# Mutating a nanobody against a MarR family regulator

The target is a MarR family transcriptional regulator from Bacillota.

Target sequence: MNELDLYRSLSRNNNLSKSEMNVVIYCYNEKHTSKEIASYLGWKSPNIARLLIAMFNKGLLTRQQLEDKKTYIYTTDNSSPLLELE

Starting nanobody, numbered sequentially along the chain: QVQLQESGGGLVQAGGSLRLSCAASGIILSSNVLAWYRQTPGKQRERIAIIDTDGRLYYVDSVKGRFTISRDDAKNTMYLQMNSLIPEDTAVYYCNLFRVTDDGNEHFWGRGTQVTVSS

Every structure and binding verdict here comes from computation, with none measured by experiment.

## F to Y at position 98

Q: Binder F98, in CDR3, rests against target G59, S80 and P81. What happens if it becomes tyrosine?

A: Predicted affinity rises, making this mutant the current lead. Y98 keeps those contacts, adds target S79 and hydrogen-bonds to target D77, while binder Y37 gains a hydrogen bond to target E84. Tyrosine probably suits this loop because it preserves the ring's packing while offering the aspartate a donor.

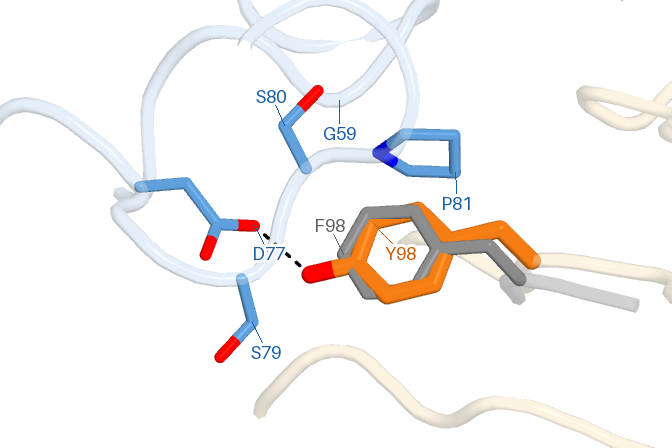
F to Y at position 98 beside target D77, S79 and P81, with the old side chain gray, the new one orange and target residues blue. In every panel, a dashed line is a polar contact in that particular model; a bond that most other predictions lack is treated as absent in the text.

## V to I at position 100, D to E at position 102

Q: In CDR3, binder V100 touches target F56 and N57, and D102 forms a salt bridge with target R63. How do isoleucine and glutamate, each a carbon larger, fare?

A: The pair is predicted to strengthen binding and becomes the current lead. I100 shifts to target K58 and G59, and binder V33 loses K58. E102 keeps the salt bridge and also touches F56. Extra reach may help, though neither mutation can be credited alone.

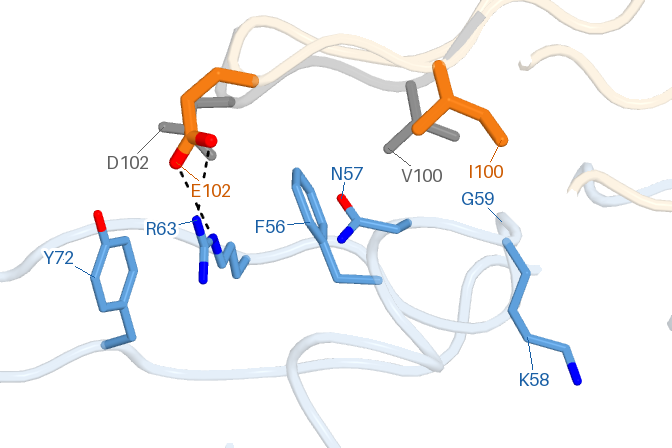
Binder I100 and E102 near target F56, K58, G59 and R63.

## Y to Q at position 98, I to V at position 100

Q: Binder Y98 bonds to target D77 and covers S79 to P81, while I100 contacts target K58 and G59. What follows from glutamine and valine?

A: Predicted affinity falls sharply, so the current lead stays. No reliable binding arrangement emerges. Earlier designs accommodate V100, which casts suspicion on Q98: glutamine can donate hydrogen bonds but lacks a ring to lay against the loop.

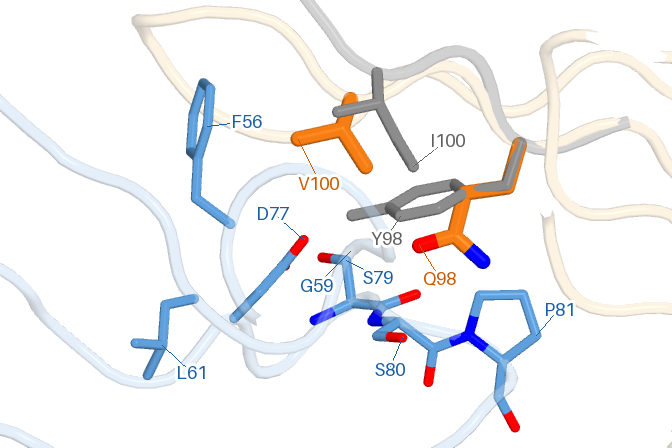
Binder Q98 and V100, overlaid on the earlier pose, near target G59, D77 and P81.

## Y to G at position 98, N to F at position 105

Q: In CDR3, binder Y98 and N105 both hydrogen-bond to target D77. What if they become glycine and phenylalanine?

A: This mutant is far inferior by the score and is dropped. The model cannot place it with confidence. Neither new side chain can hydrogen-bond to D77, and glycine also gives up the ring's packing, so either mutation could be responsible.

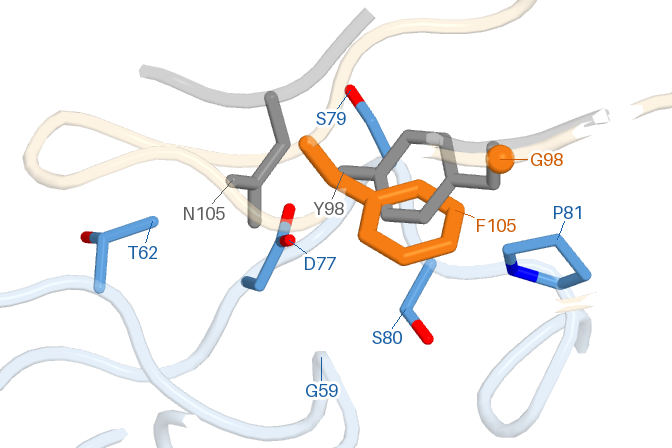
Binder G98 and F105, overlaid on the earlier pose, near target T62, D77 and P81.

## Y to M at position 58

Q: Binder Y58, in CDR2, touches target N15 and L82 and hydrogen-bonds to the N15 backbone. What does methionine do here?

A: The mutation is predicted to be harmless but brings no gain, leaving the current lead unchanged. M58 settles against target N13, and binder R56 picks up N15. These contacts may offset the lost ones.

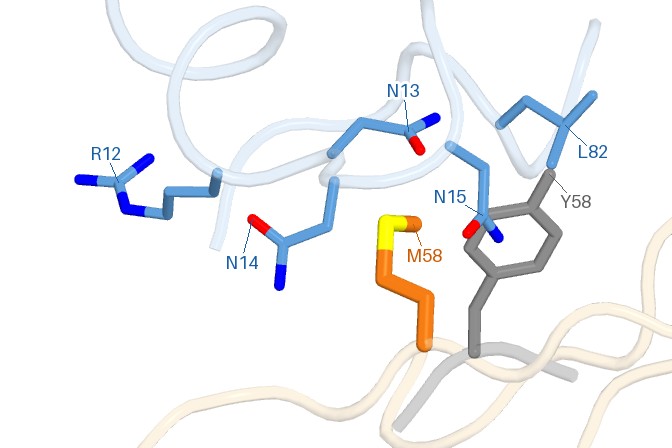
Y to M at position 58 near target N13, N15 and L82.

## D to N at position 52

Q: Binder D52, in CDR2, lies against target L82. How does the uncharged asparagine compare?

A: It is predicted to weaken binding and is not kept. N52 still touches L82, but binder Y58 loses that residue, and binder Y37 loses target E84 as R47 moves against it. The charge may help position its neighbors, since the direct contact explains nothing.

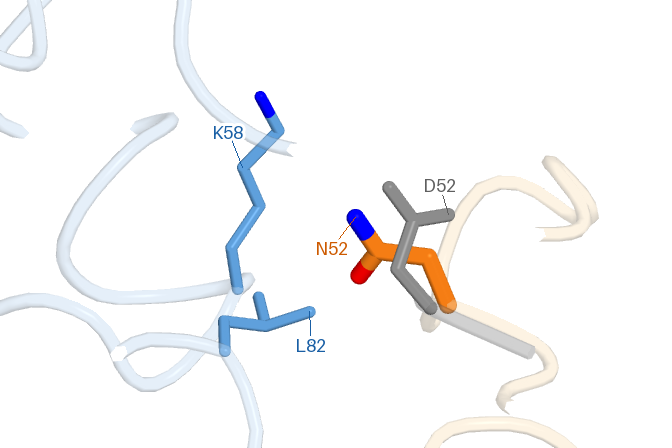
D to N at position 52 near target K58 and L82.

## N to K at position 105

Q: Binder N105 hydrogen-bonds to target D77. What happens with a positively charged lysine?

A: By the model, this mutant is much less likely to bind, and it is discarded. It has no dependable pose. Although lysine complements aspartate in charge, it may be too long for a spot that a short amide fits.

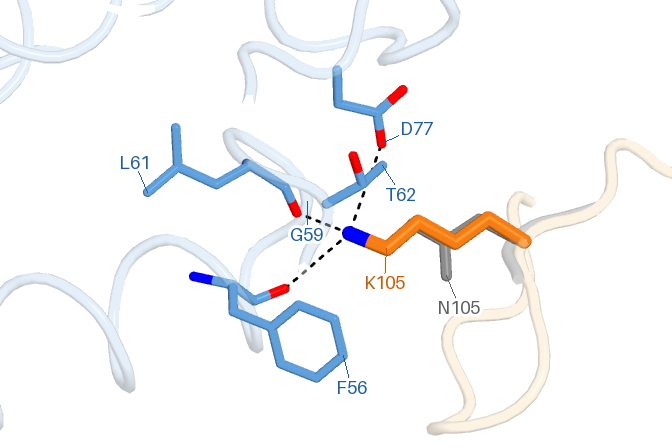
N to K at position 105 near target L61, T62 and D77.

## I to S at position 50, D to Y at position 54

Q: In CDR2, binder I50 sits against target P81 and L82, while D54 only grazes target K58. How do serine and tyrosine fare?

A: Predicted affinity falls steeply, and the current lead stands. The complex has no well-defined arrangement. Serine plausibly leaves the nonpolar proline and leucine poorly covered, though the bulky Y54 could also contribute.

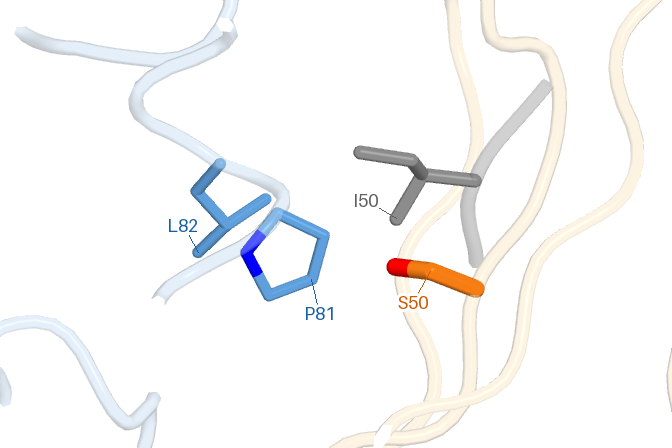
I to S at position 50 beside target P81 and L82.

## V to M at position 33, Y to L at position 98

Q: Binder V33, in CDR1, touches target P81, as does Y98, which also bonds to target D77. What do methionine and leucine bring?

A: Together they are predicted to be very harmful, and neither is kept. The model finds no convincing placement. Leucine supplies neither a flat ring nor a hydroxyl, and methionine may crowd P81.

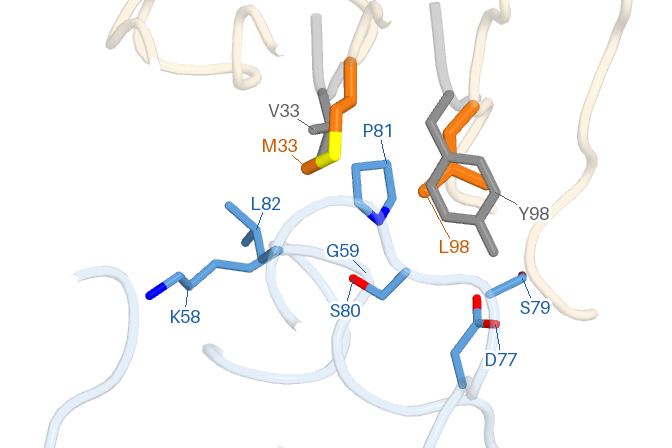
Binder M33 and L98 near target D77, P81 and L82.

## S to G at position 31, T to S at position 101

Q: Binder S31, in CDR1, has no lasting target contact, and T101, in CDR3, just brushes target F56. What comes of trimming them to glycine and serine?

A: The mutant is superior by the score and takes over as the current lead. Neither position gains a contact, and binder I100 loses target K58. The contacts do not explain the improvement, although smaller residues might let the loops settle more easily.

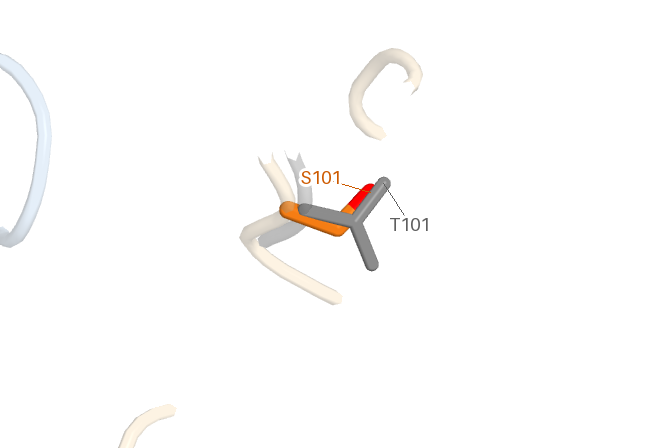
T to S at position 101, with no target residue near enough to draw.

## V to E at position 33, Y to G at position 98

Q: Binder V33 and Y98 both contact target P81, with Y98 also holding D77. What if they become glutamate and glycine?

A: The pair is predicted to weaken binding greatly and is set aside. No trustworthy pose results. Glycine removes the ring and its hydrogen bond, while glutamate would put a charge beside nonpolar P81. Their effects cannot be separated.

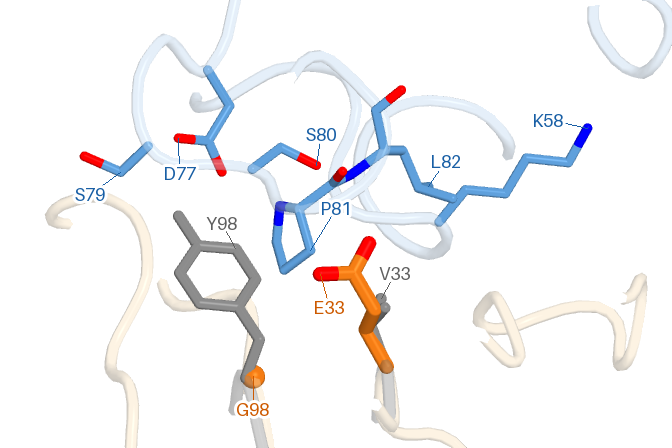
Binder E33 and G98, overlaid on the earlier pose, near target K58, D77 and P81.

## I to V at position 50, L to T at position 57, Y to M at position 58

Q: In CDR2, binder I50 touches target P81 and L82, L57 has no steady partner, and Y58 touches target N15 and L82. How do valine, threonine and methionine perform together?

A: Predicted affinity rises, and all three enter the current lead. V50 keeps both contacts, T57 makes a backbone hydrogen bond to N15, and M58 meets target N13 and L82. Binder A35 now reaches P81, R47 forms a salt bridge with target E84, and I100 regains target K58, although V60 loses target E86. The smaller valine may let the surfaces sit closer.

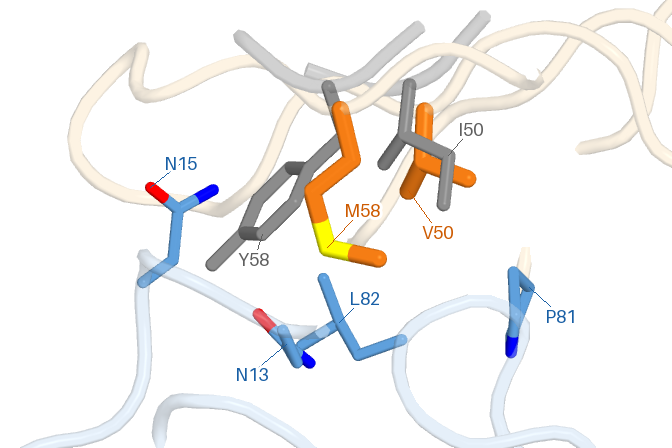
Binder V50 and M58 near target N13, N15, P81 and L82.

## V to I at position 50

Q: Binder V50 contacts target P81 and L82. What does restoring isoleucine alone do?

A: The reversal is predicted to be harmful, so valine stays. I50 touches the same residues, but the A35 contact with target P81 and the R47 salt bridge to target E84 disappear. The extra carbon seems to hold the target loop away. With the earlier serine mutant, this suggests that the position needs a small nonpolar group.

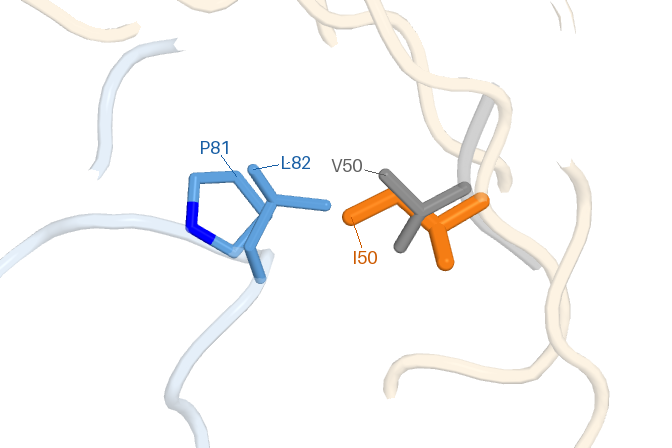
V to I at position 50 beside target P81 and L82.

## R to N at position 56

Q: Binder R56, in CDR2, places its positive charge near that of target K58. What changes with asparagine?

A: Predicted affinity holds about level, and the current lead retains arginine. N56 has no consistent target contact, and binder R47 loses its salt bridge to target E84. Either the repulsion is minor or that loss cancels the relief.

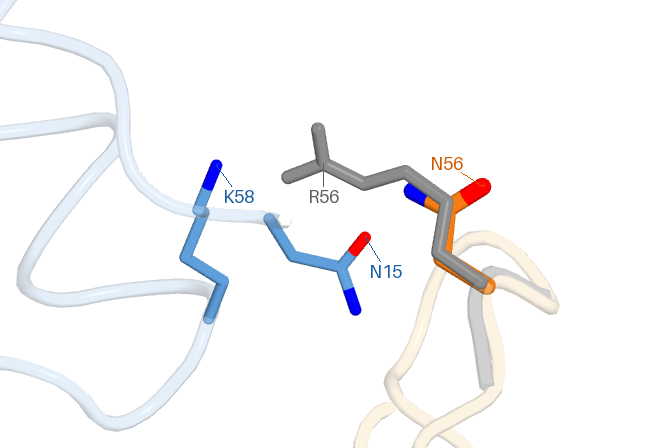
R to N at position 56 near target N15 and K58.

## M to E at position 58, E to D at position 102

Q: Binder M58 touches target N13 and L82, while E102 touches target F56 and pairs with R63. What do glutamate and aspartate, respectively, do?

A: This mutant is inferior by the score and is not adopted. D102 keeps both contacts. E58 hydrogen-bonds to target N15 and the N14 backbone but leaves L82, and binder R47 loses its salt bridge. The new bonds may not repay the cost of partly burying a charge, though the shorter D102 could share the blame.

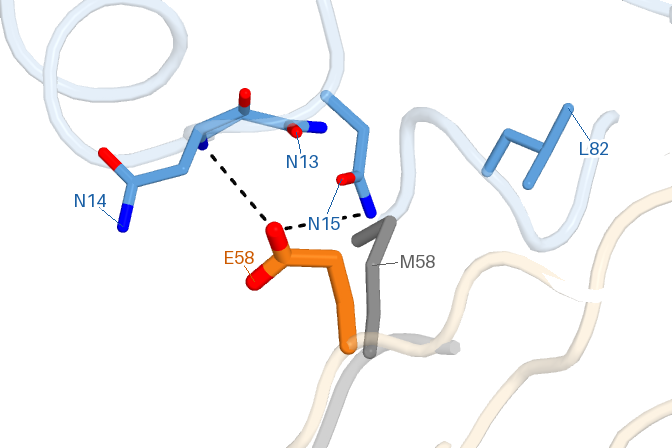
M to E at position 58 near target N13, N14, N15 and L82.

## T to R at position 57

Q: Binder T57 makes a backbone hydrogen bond to target N15. How does arginine compare?

A: By the model, binding becomes less likely, so threonine remains. The backbone bond survives, but binder R47 loses its packing against target P81, and I100 loses target K58. The long, charged side chain adds no contact and may nudge the binder out of place.

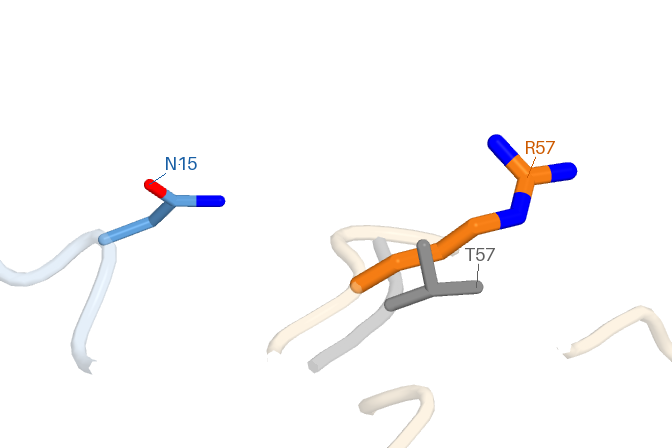
T to R at position 57 beside target N15.

## R to Y at position 56, S to I at position 101

Q: Binder R56 lies near target K58, and S101 only skims target F56. What follows from tyrosine and isoleucine?

A: Predicted affinity falls a long way, and both mutations are dropped. Y56 touches target N15, while I101 still only skims F56. CDR3 gains hydrogen bonds to target Y72 and the R63 backbone, but binder T57 loses its bond to N15, R47 its salt bridge and I100 its contact with K58. The binder seems to shift, trading useful contacts for poorer ones.

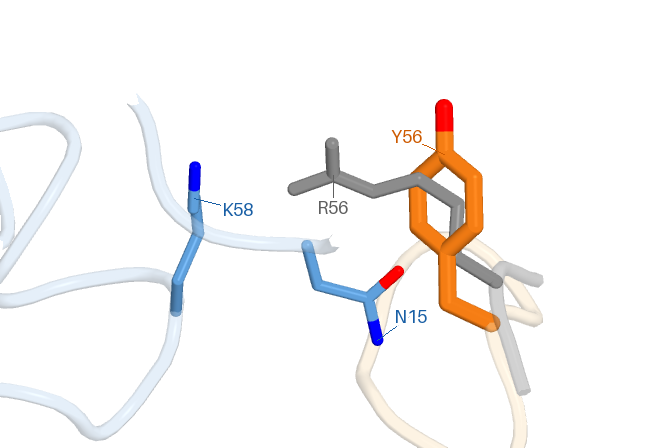
R to Y at position 56 near target N15 and K58.

## S to F at position 101

Q: Binder S101 makes only glancing contact with target F56. What does phenylalanine do there?

A: It is predicted to weaken binding, leaving the current lead in place. F101 gains no real packing against F56, and binder R47 loses target E84 altogether. Bulk here may disturb the pose indirectly, which fits the earlier threonine and isoleucine results.

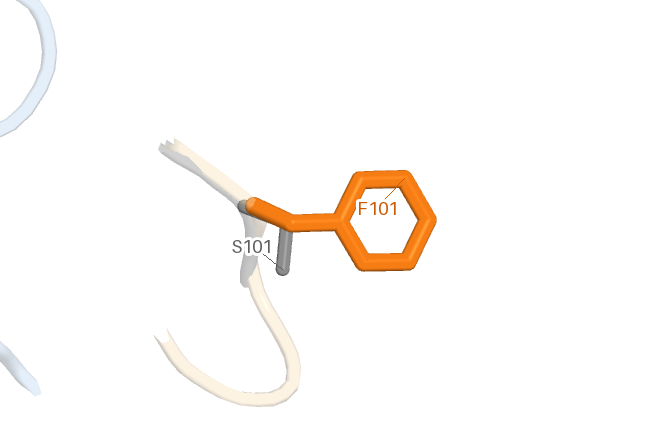
S to F at position 101, with no target residue close enough to show.

## Y to D at position 98, S to N at position 101

Q: Binder Y98 hydrogen-bonds to target D77 and S79 and lies along S80 and P81, while S101 grazes target F56. How do aspartate and asparagine fare?

A: The combination is predicted to be severely harmful and is rejected. The model settles on no credible complex. D98 is the likelier cause, since it removes the ring and would bring a negative charge near D77.

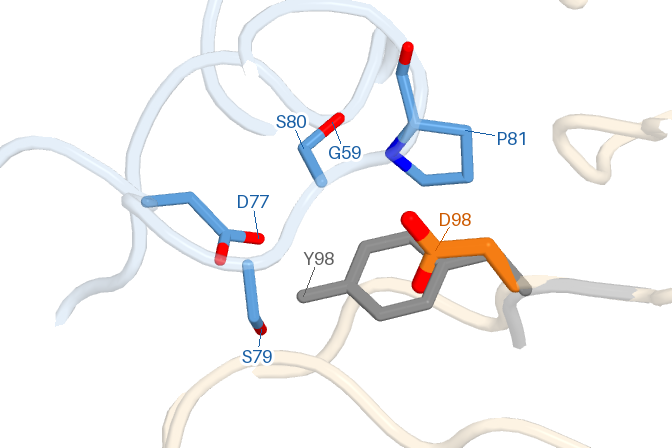
Y to D at position 98, overlaid on the earlier pose, near target D77, S79 and P81.

## The best design

The current lead, carrying G31, V50, T57, M58, Y98, I100, S101 and E102, is the best overall. It is far superior to the start by the score, though its predicted interface is only moderately confident.

Final sequence: QVQLQESGGGLVQAGGSLRLSCAASGIILSGNVLAWYRQTPGKQRERIAVIDTDGRTMYVDSVKGRFTISRDDAKNTMYLQMNSLIPEDTAVYYCNLYRISEDGNEHFWGRGTQVTVSS

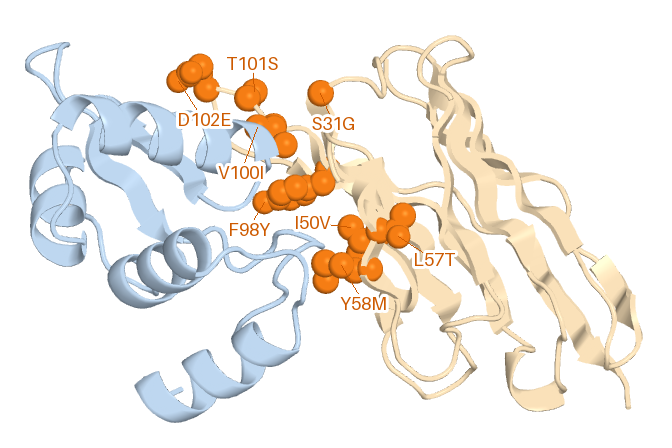
The whole final complex, with the target pale blue, the binder pale orange and side chains that differ from the start as orange spheres.

## What this target wants from a binder

The predictions favor a close fit around the target loop from D77 to E84. Binder position 98 does best as tyrosine, with its ring along the loop and its hydroxyl at D77. Every mutant with a nonaromatic residue there loses its pose, although each carries a second mutation. N105 supplies another, compact partner for D77, and H107 bonds to the S79 backbone.

Target P81 and L82 appear to want small nonpolar neighbors, namely binder V33, A35 and especially V50, with D52 retained alongside. Framework Y37 and R47 provide polar partners for target E84. At the edges, the model favors binder T57 and M58 by target N13 and N15, nonpolar I100 against the helix end, and acidic E102 facing target R63.

The predictions argue against lysine at binder position 105, arginine at 57, asparagine at 52, bulk at 101 and, less certainly, serine at 50. They also suggest that extra hydrogen bonds are a poor trade when existing packing is lost.